Minibinder design against a Sphingobium phasin domain

A methionine lies in the middle of this site on the phasin domain-containing protein from Sphingobium, on a largely nonpolar helical surface with charged and polar residues around its rim. All structures and binding outcomes here come from computation, not measurement.

The target sequence is: MSKADSPMPLSKNAAQTVVTDLNMAYAKLDDLLAHTLRASANMIEVGRSMGLDPLSGQKIFSDLTRCTNAILQSRQSLVEAHSKAHRIRKRSEVADENLFGCPREKMQSGKAGVPSLFGDMPGSAAA

The starting binder, 80 residues long, is: MFYDKVNVDNDDPEEQIKDLFELLESLRNSKSKTNRRVYKILKKYVGTKEEFKKMFSLLEARLSFLKALLRLIKWVLKKS

Predicted starting complex, target first:
């Protein structure tokens, strides 16, 4: 078997690499979000314990919230990119026999509303 | 006083990171026990300069977090 001559494994490797990279990106964004929320709580407590005036506090807390929102916006863009990649893959599967990994009948019979944007994420709890 | 010269609204990321670590050093070297304790709390989440840049590679999130840190540290130093 030769990776250099991989007419089919290249498609498989590309798809697996994208899934791995997406899962790592979600994990990194979730880690940053958790880190930022913990830092924010401690910064608020520092201000509270030292008598931070409400006007100065509002500016600081607003910037912390803006940071959190920026992280969530990046995560939402990632979710949207993931959803587009899934739709492109499903169009290919409709044109061809079922690719491995995902029984269509199980996905469609599990009617938890419309297919979740995270429904195709392999084994990942919504982090 | 150095902290009065720090412009929080400067949008140059490298200058803001430089200012952050200079303000942190001011807290660390402060005669106030309270300021040194604030340093330990904030340093836990900021880390080293290289760790901070890597952690906050998202530019918008970095700028917002930097502004929050700079405003708080300036206020703490001014209070003391």
């Amino acid at each position: 078997m030769s990776k250099a001559d991989s007419p089919m494994p290249l498609s498989k490797n590309a798809a697996q690499t994208v899934v791995t990279d997406l899962n790592m990106a979600y994990a990194k964004l979730d880690d940053l979000l958790a880190h930022t929320l913990r830092a924010s709580a401690n910064m608020i407590e520092v201000g509270r314990s030292m008598g931070l005036d409400p006007l100065s506090g509002q500016k600081i807390f607003s910037d912390l919230t803006r940071c959190t929102n920026a992280i969530l916006q990046s995560r939402q863009s990632l979710v949207e990119a993931h959803s587009k990649a899934h739709r492109i893959r499903k169009r290919s599967e409709v044109a061809d026999e079922n690719l491995f990994g995902c029984p269509r009948e199980k996905m469609q019979s599990g009617k938890a509303g419309v297919p979740s944007l995270f429904g195709d994420m392999p084994g990942s709890a919504a982090a | 006083m150095f902290y009065d010269k720090v412009n929080v609204d400067n949008d140059d990321p490298e200058e803001q990171i430089k200012d952050l670590f200079e303000l942190l050093e001011s807290l660390r070297n402060s005669k106030s026990k309270t300021n040194r304790r604030v340093y330990k709390i904030l340093k836990k989440y900021v880390g080293t300069k290289e760790e901070f840049k890597k952690m906050f590679s998202l530019l918008e999130a970095r700028l917002s977090f930097l502004k929050a840190l700079l405003r708080l540290i300036k206020w703490v130093l001014k209070k003391s």

The binder's second helix runs along target His35 to Met50, while its fourth lies across target Met43, Ile60, Leu64 and Cys67. Each variant is built on and compared with the reference, the best design so far.

F65M/W75F ranks higher than the start and becomes the reference. Binder Met65 keeps the phenylalanine's contacts with target Leu64 and Cys67 but loses Ala39 and Met43. Binder Phe75 still covers target Met50 and Leu52, giving up the tryptophan's contact with Gly51 and hydrogen bond to Asp53. Binder Leu58 now reaches target Ala70, and binder Leu72 reaches target Val46. The smaller side chains may let the helix settle, though neither mutation can be credited alone.

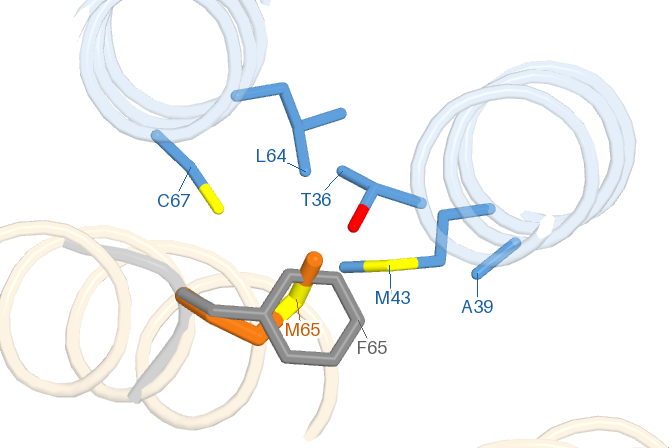
F65M near target Ala39, Met43, Leu64 and Cys67, with the old side chain gray, the new one orange and target residues blue. Throughout, dashed lines are the polar contacts of just the one model drawn; the description keeps to bonds found in a majority of the models.

M55V ranks lower. Binder Met55, in the third helix, rests against target His35, and a short, branched valine probably cannot reach as far. The variant has no reliable placement to check this against.

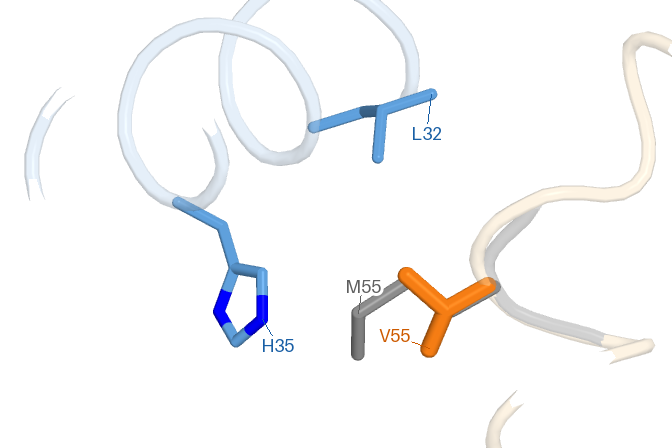
M55V overlaid on the reference pose, near target Leu32 and His35.

L42R/R71N underperforms badly in silico, leaving the binding mode uncertain. Binder Leu42 only grazes target Met43, whereas binder Arg71 lies against target Lys59 and Ile60 and forms a salt bridge with Asp63. Asparagine would relieve the like-charge approach to Lys59 but forfeit that bridge.

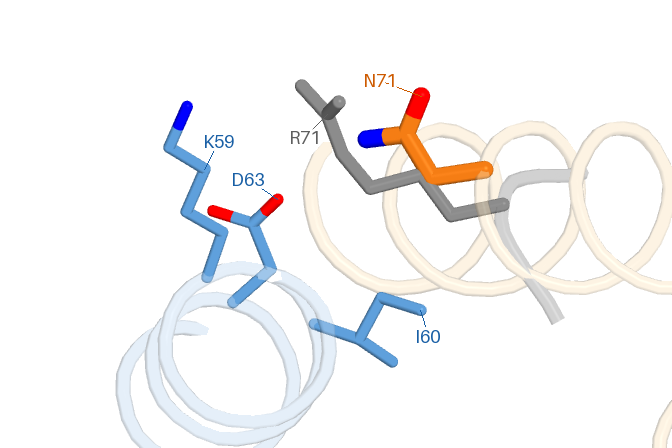
R71N beside target Lys59, Ile60 and Asp63.

L72D/F75G is predicted to bind far worse, with no dependable pose. Binder Leu72 sits among target Met43, Val46 and Ile60, a poor place to bury a carboxylate. Glycine at binder position 75 would also uncover target Met50 and Leu52 and could weaken the helix.

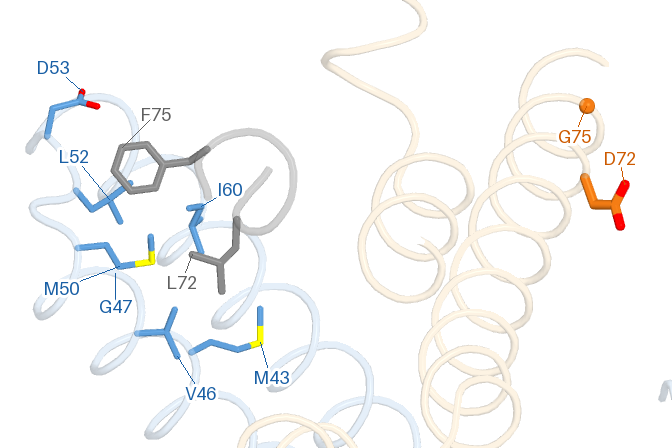
L72D/F75G overlaid on the reference pose, near target Met43, Val46, Met50, Leu52 and Ile60.

With V38E, the design ranks much lower and its position is unresolved. Binder Val38 makes a nonpolar contact from the second helix to target Val46, which presumably offers nothing to compensate a glutamate's charge.

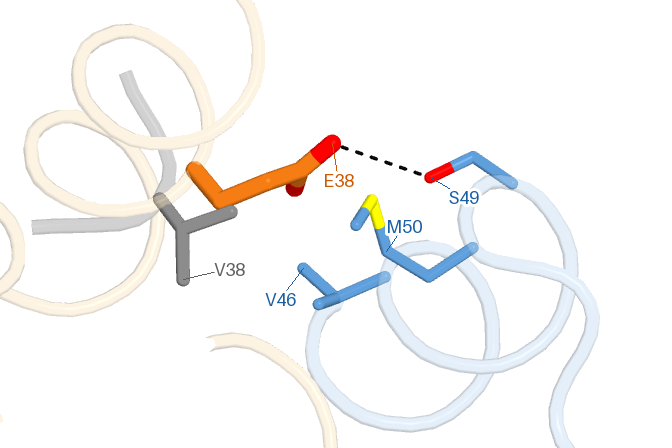
V38E near target Val46, Ser49 and Met50.

M65V also ranks far worse and yields no trustworthy complex. Both methionine and phenylalanine at this binder position reach target Leu64 and Cys67. Valine is hydrophobic too, so the likely problem is its short reach and branching next to the helical backbone.

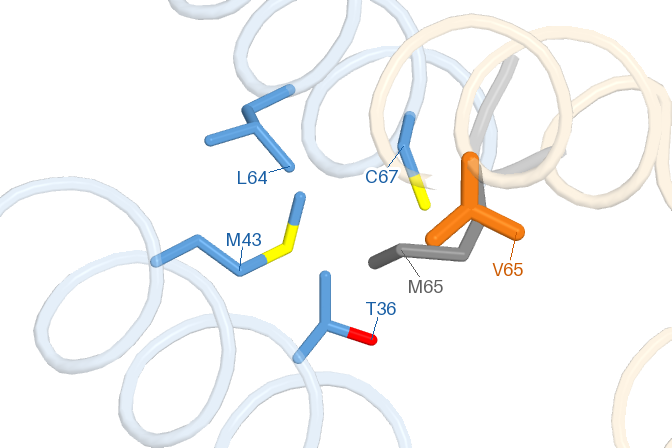
M65V among target Thr36, Met43, Leu64 and Cys67.

Y45K/M55A underperforms in silico and cannot be placed with certainty. Binder Tyr45 lies against target His35, Arg38, Ala39 and Asn42, hydrogen bonding to Asn42 and, through backbone, to His35. Lysine would replace its ring with a positive charge near Arg38, while alanine would likely lose binder Met55's contact with target His35.

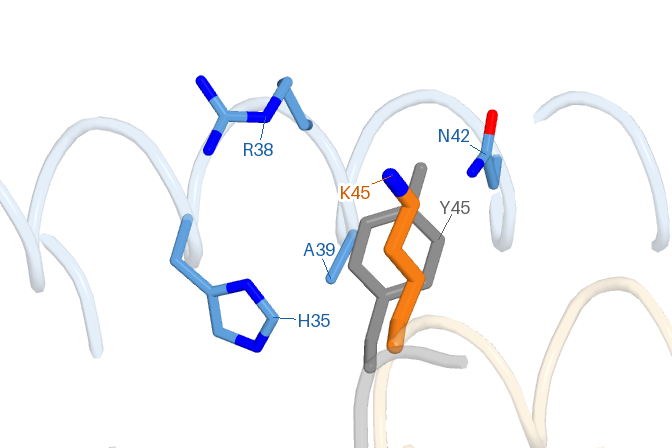
Y45K beside target His35, Arg38, Ala39 and Asn42.

L42R on its own ranks far lower, again without a settled pose, so the earlier pair's loss need not involve R71N. Binder Leu42's marginal contact with target Met43 hardly explains this. Perhaps the leucine supports the binder's own fold, or a charge is unwelcome so near the nonpolar patch.

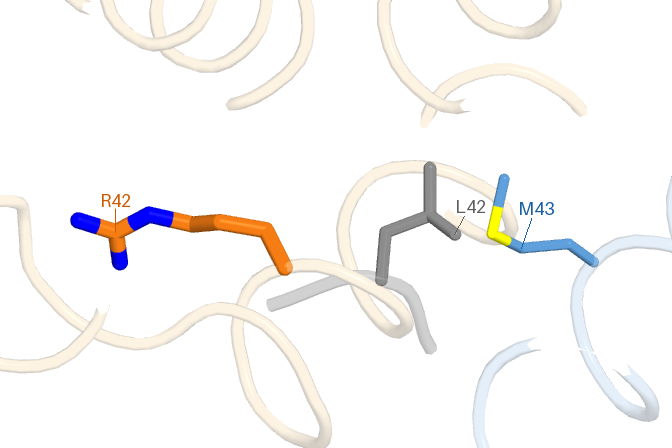
L42R near target Met43.

L42S/K67R is predicted to bind much worse, and its docking is unclear. Binder Lys67 touches target Asp63, and arginine preserves its charge. Suspicion therefore falls on the polar serine replacing binder Leu42, although this pair cannot separate the effects.

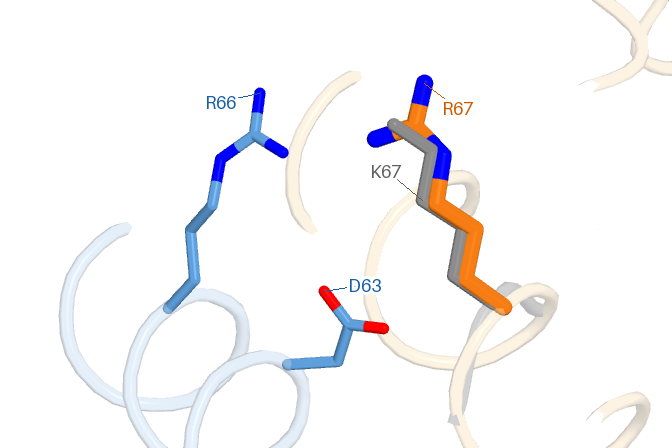
K67R beside target Asp63 and Arg66.

S64H/L69K ranks far worse, with no credible arrangement of the chains. Binder Ser64 fits against target Arg66 and Cys67, where histidine may be too bulky. Binder Leu69 rests on target Met43, and lysine would bring a charge to that hydrophobic contact.

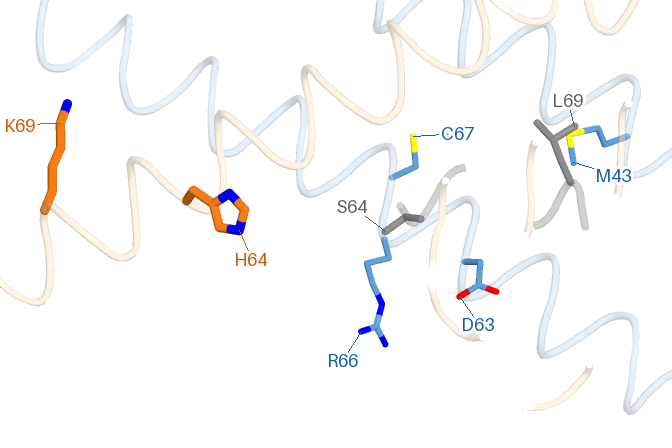
S64H/L69K overlaid on the reference pose, near target Met43, Asp63, Arg66 and Cys67.

Y45H outperforms the reference by a wide margin in silico and replaces it. Binder His45 keeps the hydrogen bonds to target His35 and Asn42 and still lies against Arg38 and Ala39, but sheds the tyrosine's packing against His35 and Asn42. Binder Ala61 regains its starting contact with target Ile71. A smaller polar ring may fit this rim more comfortably, though the contacts scarcely explain so large a gain.

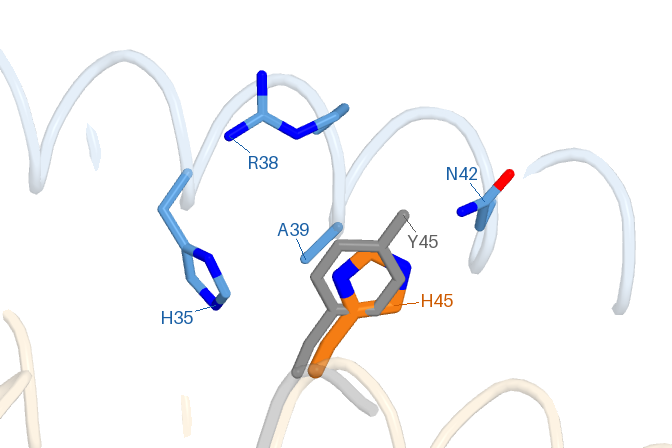
Y45H beside target His35, Arg38, Ala39 and Asn42.

L72Y ranks much lower. Binder Tyr72 retains target Met43 and Ile60, trades Val46 for Gly47, and hydrogen bonds to the backbone of Met43 and Gly47. Elsewhere, binder Leu42, Phe56 and Ala68 pick up target Met43, Cys67 and Asp63, respectively, but binder Val38 leaves target Val46 and binder Phe56 leaves target His35. The larger ring seems to shift the whole interface, at a cost the new hydrogen bonds do not repay.

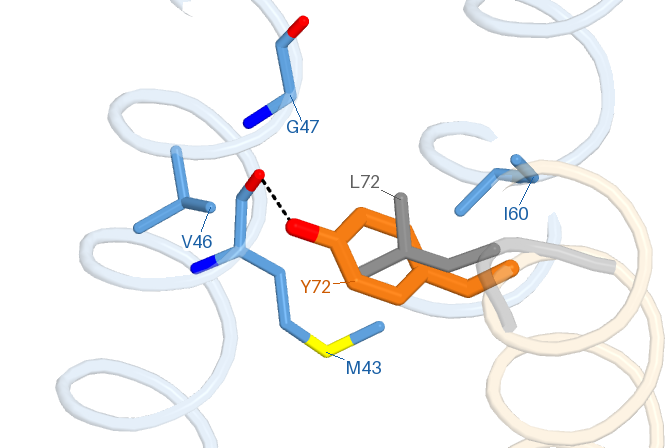
L72Y among target Met43, Val46, Gly47 and Ile60.

For L58W, predicted binding is far worse. Binder Leu58, in the loop before the fourth helix, lies on target Ile71 and Ser74. Tryptophan keeps Ser74 but abandons Ile71 for target Leu29 and Leu32. Binder Ala61 also loses target Ile71, and binder Phe56 moves from target His35 to Cys67, suggesting that the indole pushes this end out of register.

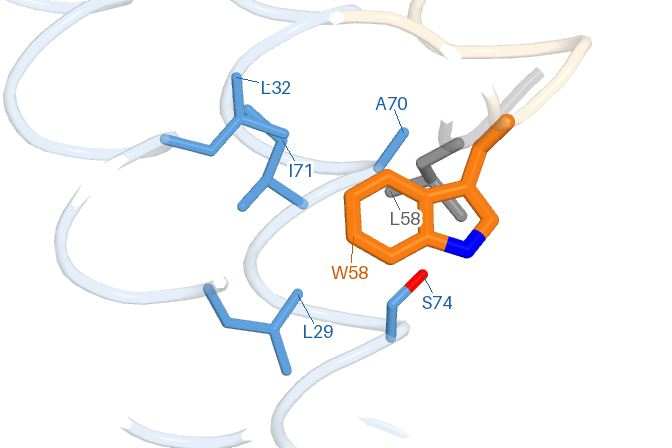
L58W among target Leu29, Leu32, Ile71 and Ser74.

R71N/L72N underperforms severely in silico and has no well-defined pose. It removes binder Arg71's salt bridge to target Asp63 and substitutes a polar amide for binder Leu72 among target Met43, Val46 and Ile60. Either could account for the loss.

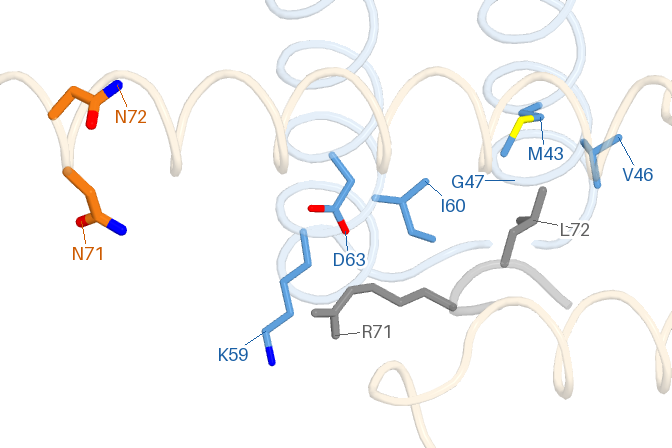
R71N/L72N overlaid on the reference pose, near target Met43, Val46, Lys59, Ile60 and Asp63.

A61W/L72V ranks far lower, its placement likewise in doubt. Binder Ala61 sits close against target Ile71, probably with little room for tryptophan. Valine keeps binder position 72 nonpolar but may underfill the space between target Met43, Val46 and Ile60.

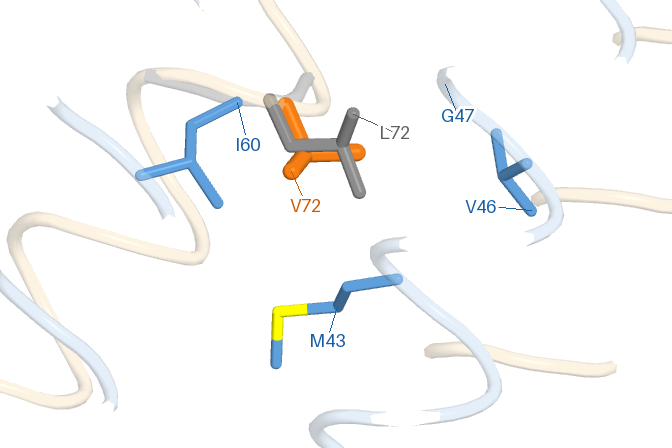
L72V among target Met43, Val46, Gly47 and Ile60.

M55S/A61F is predicted to bind much worse, and no convincing pose emerges. Serine would shorten the binder side chain that reaches target His35, while phenylalanine could crowd target Ile71. Both aromatic replacements of binder Ala61 come with a second mutation, so crowding remains a guess.

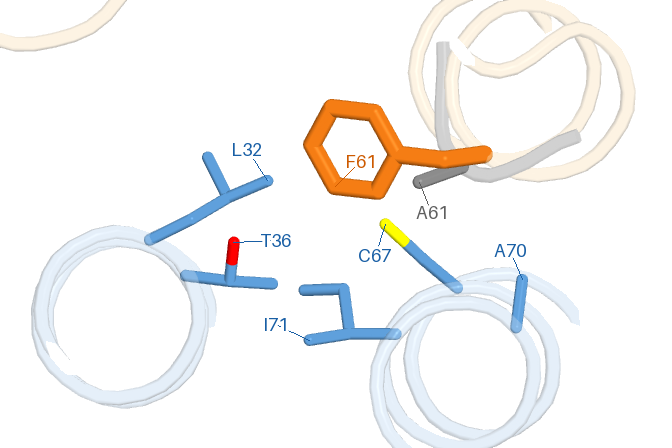
A61F near target Leu32, Thr36, Cys67, Ala70 and Ile71.

A68T ranks far worse, leaving the complex poorly determined. Binder Ala68 presses its methyl group against target Leu64. Threonine adds a branch and a hydroxyl, plausibly too much where the helices approach closely.

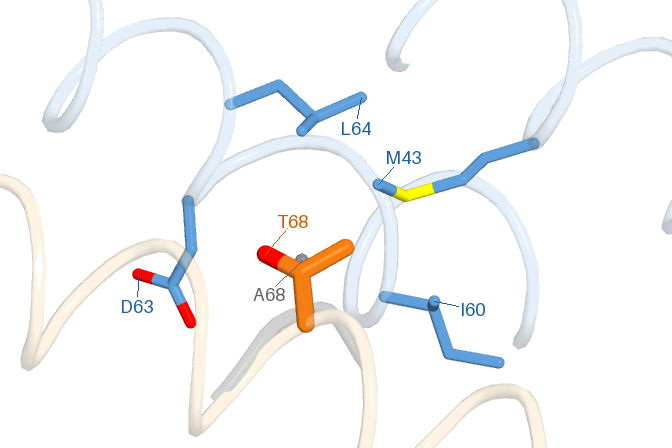
A68T near target Met43, Ile60, Asp63 and Leu64.

S64A ranks higher and becomes the reference. Binder Ala64 touches target Arg66 and Cys67 just as serine does, so the contacts give no explanation. Alanine may help by stabilizing the helix and sparing the cost of partly burying a hydroxyl.

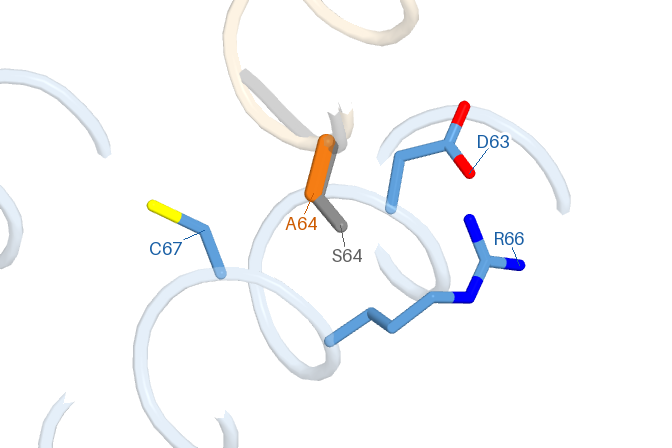
S64A beside target Asp63, Arg66 and Cys67.

F75N is predicted to bind worse. Binder Asn75 keeps target Leu52 but loses the phenylalanine's contact with Met50. Binder Lys79 gains a hydrogen bond to the backbone of target Gly51, apparently too little to replace the nonpolar cover.

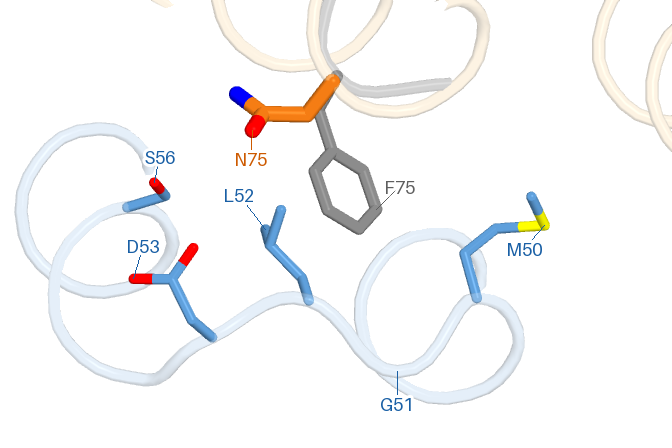
F75N near target Met50, Gly51, Leu52 and Asp53.

The best design overall carries Y45H/S64A/F65M/W75F. It ranks far better than the start and has a confidently predicted interface, in which binder Met65 also reaches target Met43.

Its sequence is: MFYDKVNVDNDDPEEQIKDLFELLESLRNSKSKTNRRVYKILKKHVGTKEEFKKMFSLLEARLAMLKALLRLIKFVLKKS

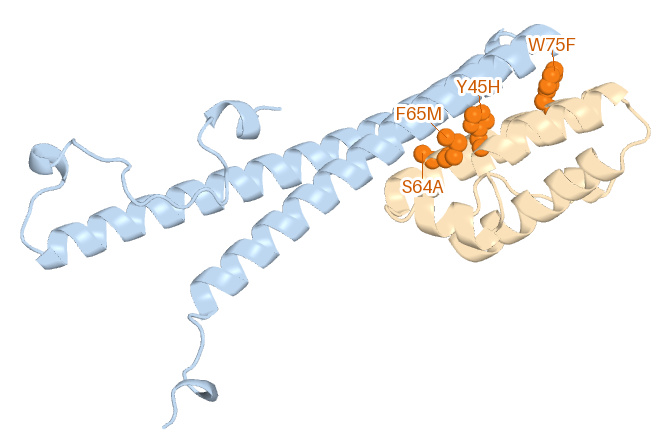
The final complex, with the target pale blue, the binder pale orange and side chains that differ from the start as orange spheres.

The predictions favor a closely fitted hydrophobic face on the binder's fourth helix: Met65, Leu69 and Leu72 around target Met43, Val46, Ile60, Leu64 and Cys67, and Phe75 over target Met50 and Leu52. Between these, they favor alanine at binder positions 64 and 68, against target Cys67 and Leu64, and more tentatively at 61, against target Ile71.

On the flanks, they favor binder Val38 on target Val46, a leucine at binder position 42, the long binder Met55 on target His35 and binder Leu58 on target Ile71. Polar side chains suit the rim, where binder His45 hydrogen bonds to target His35 and Asn42. Binder Arg71 pairs with target Asp63 there, though it is never mutated alone. In these models, the things to avoid are charges on the nonpolar face, branching at binder positions 65 and 68, and large rings at 58 and 72, even when they bring new contacts.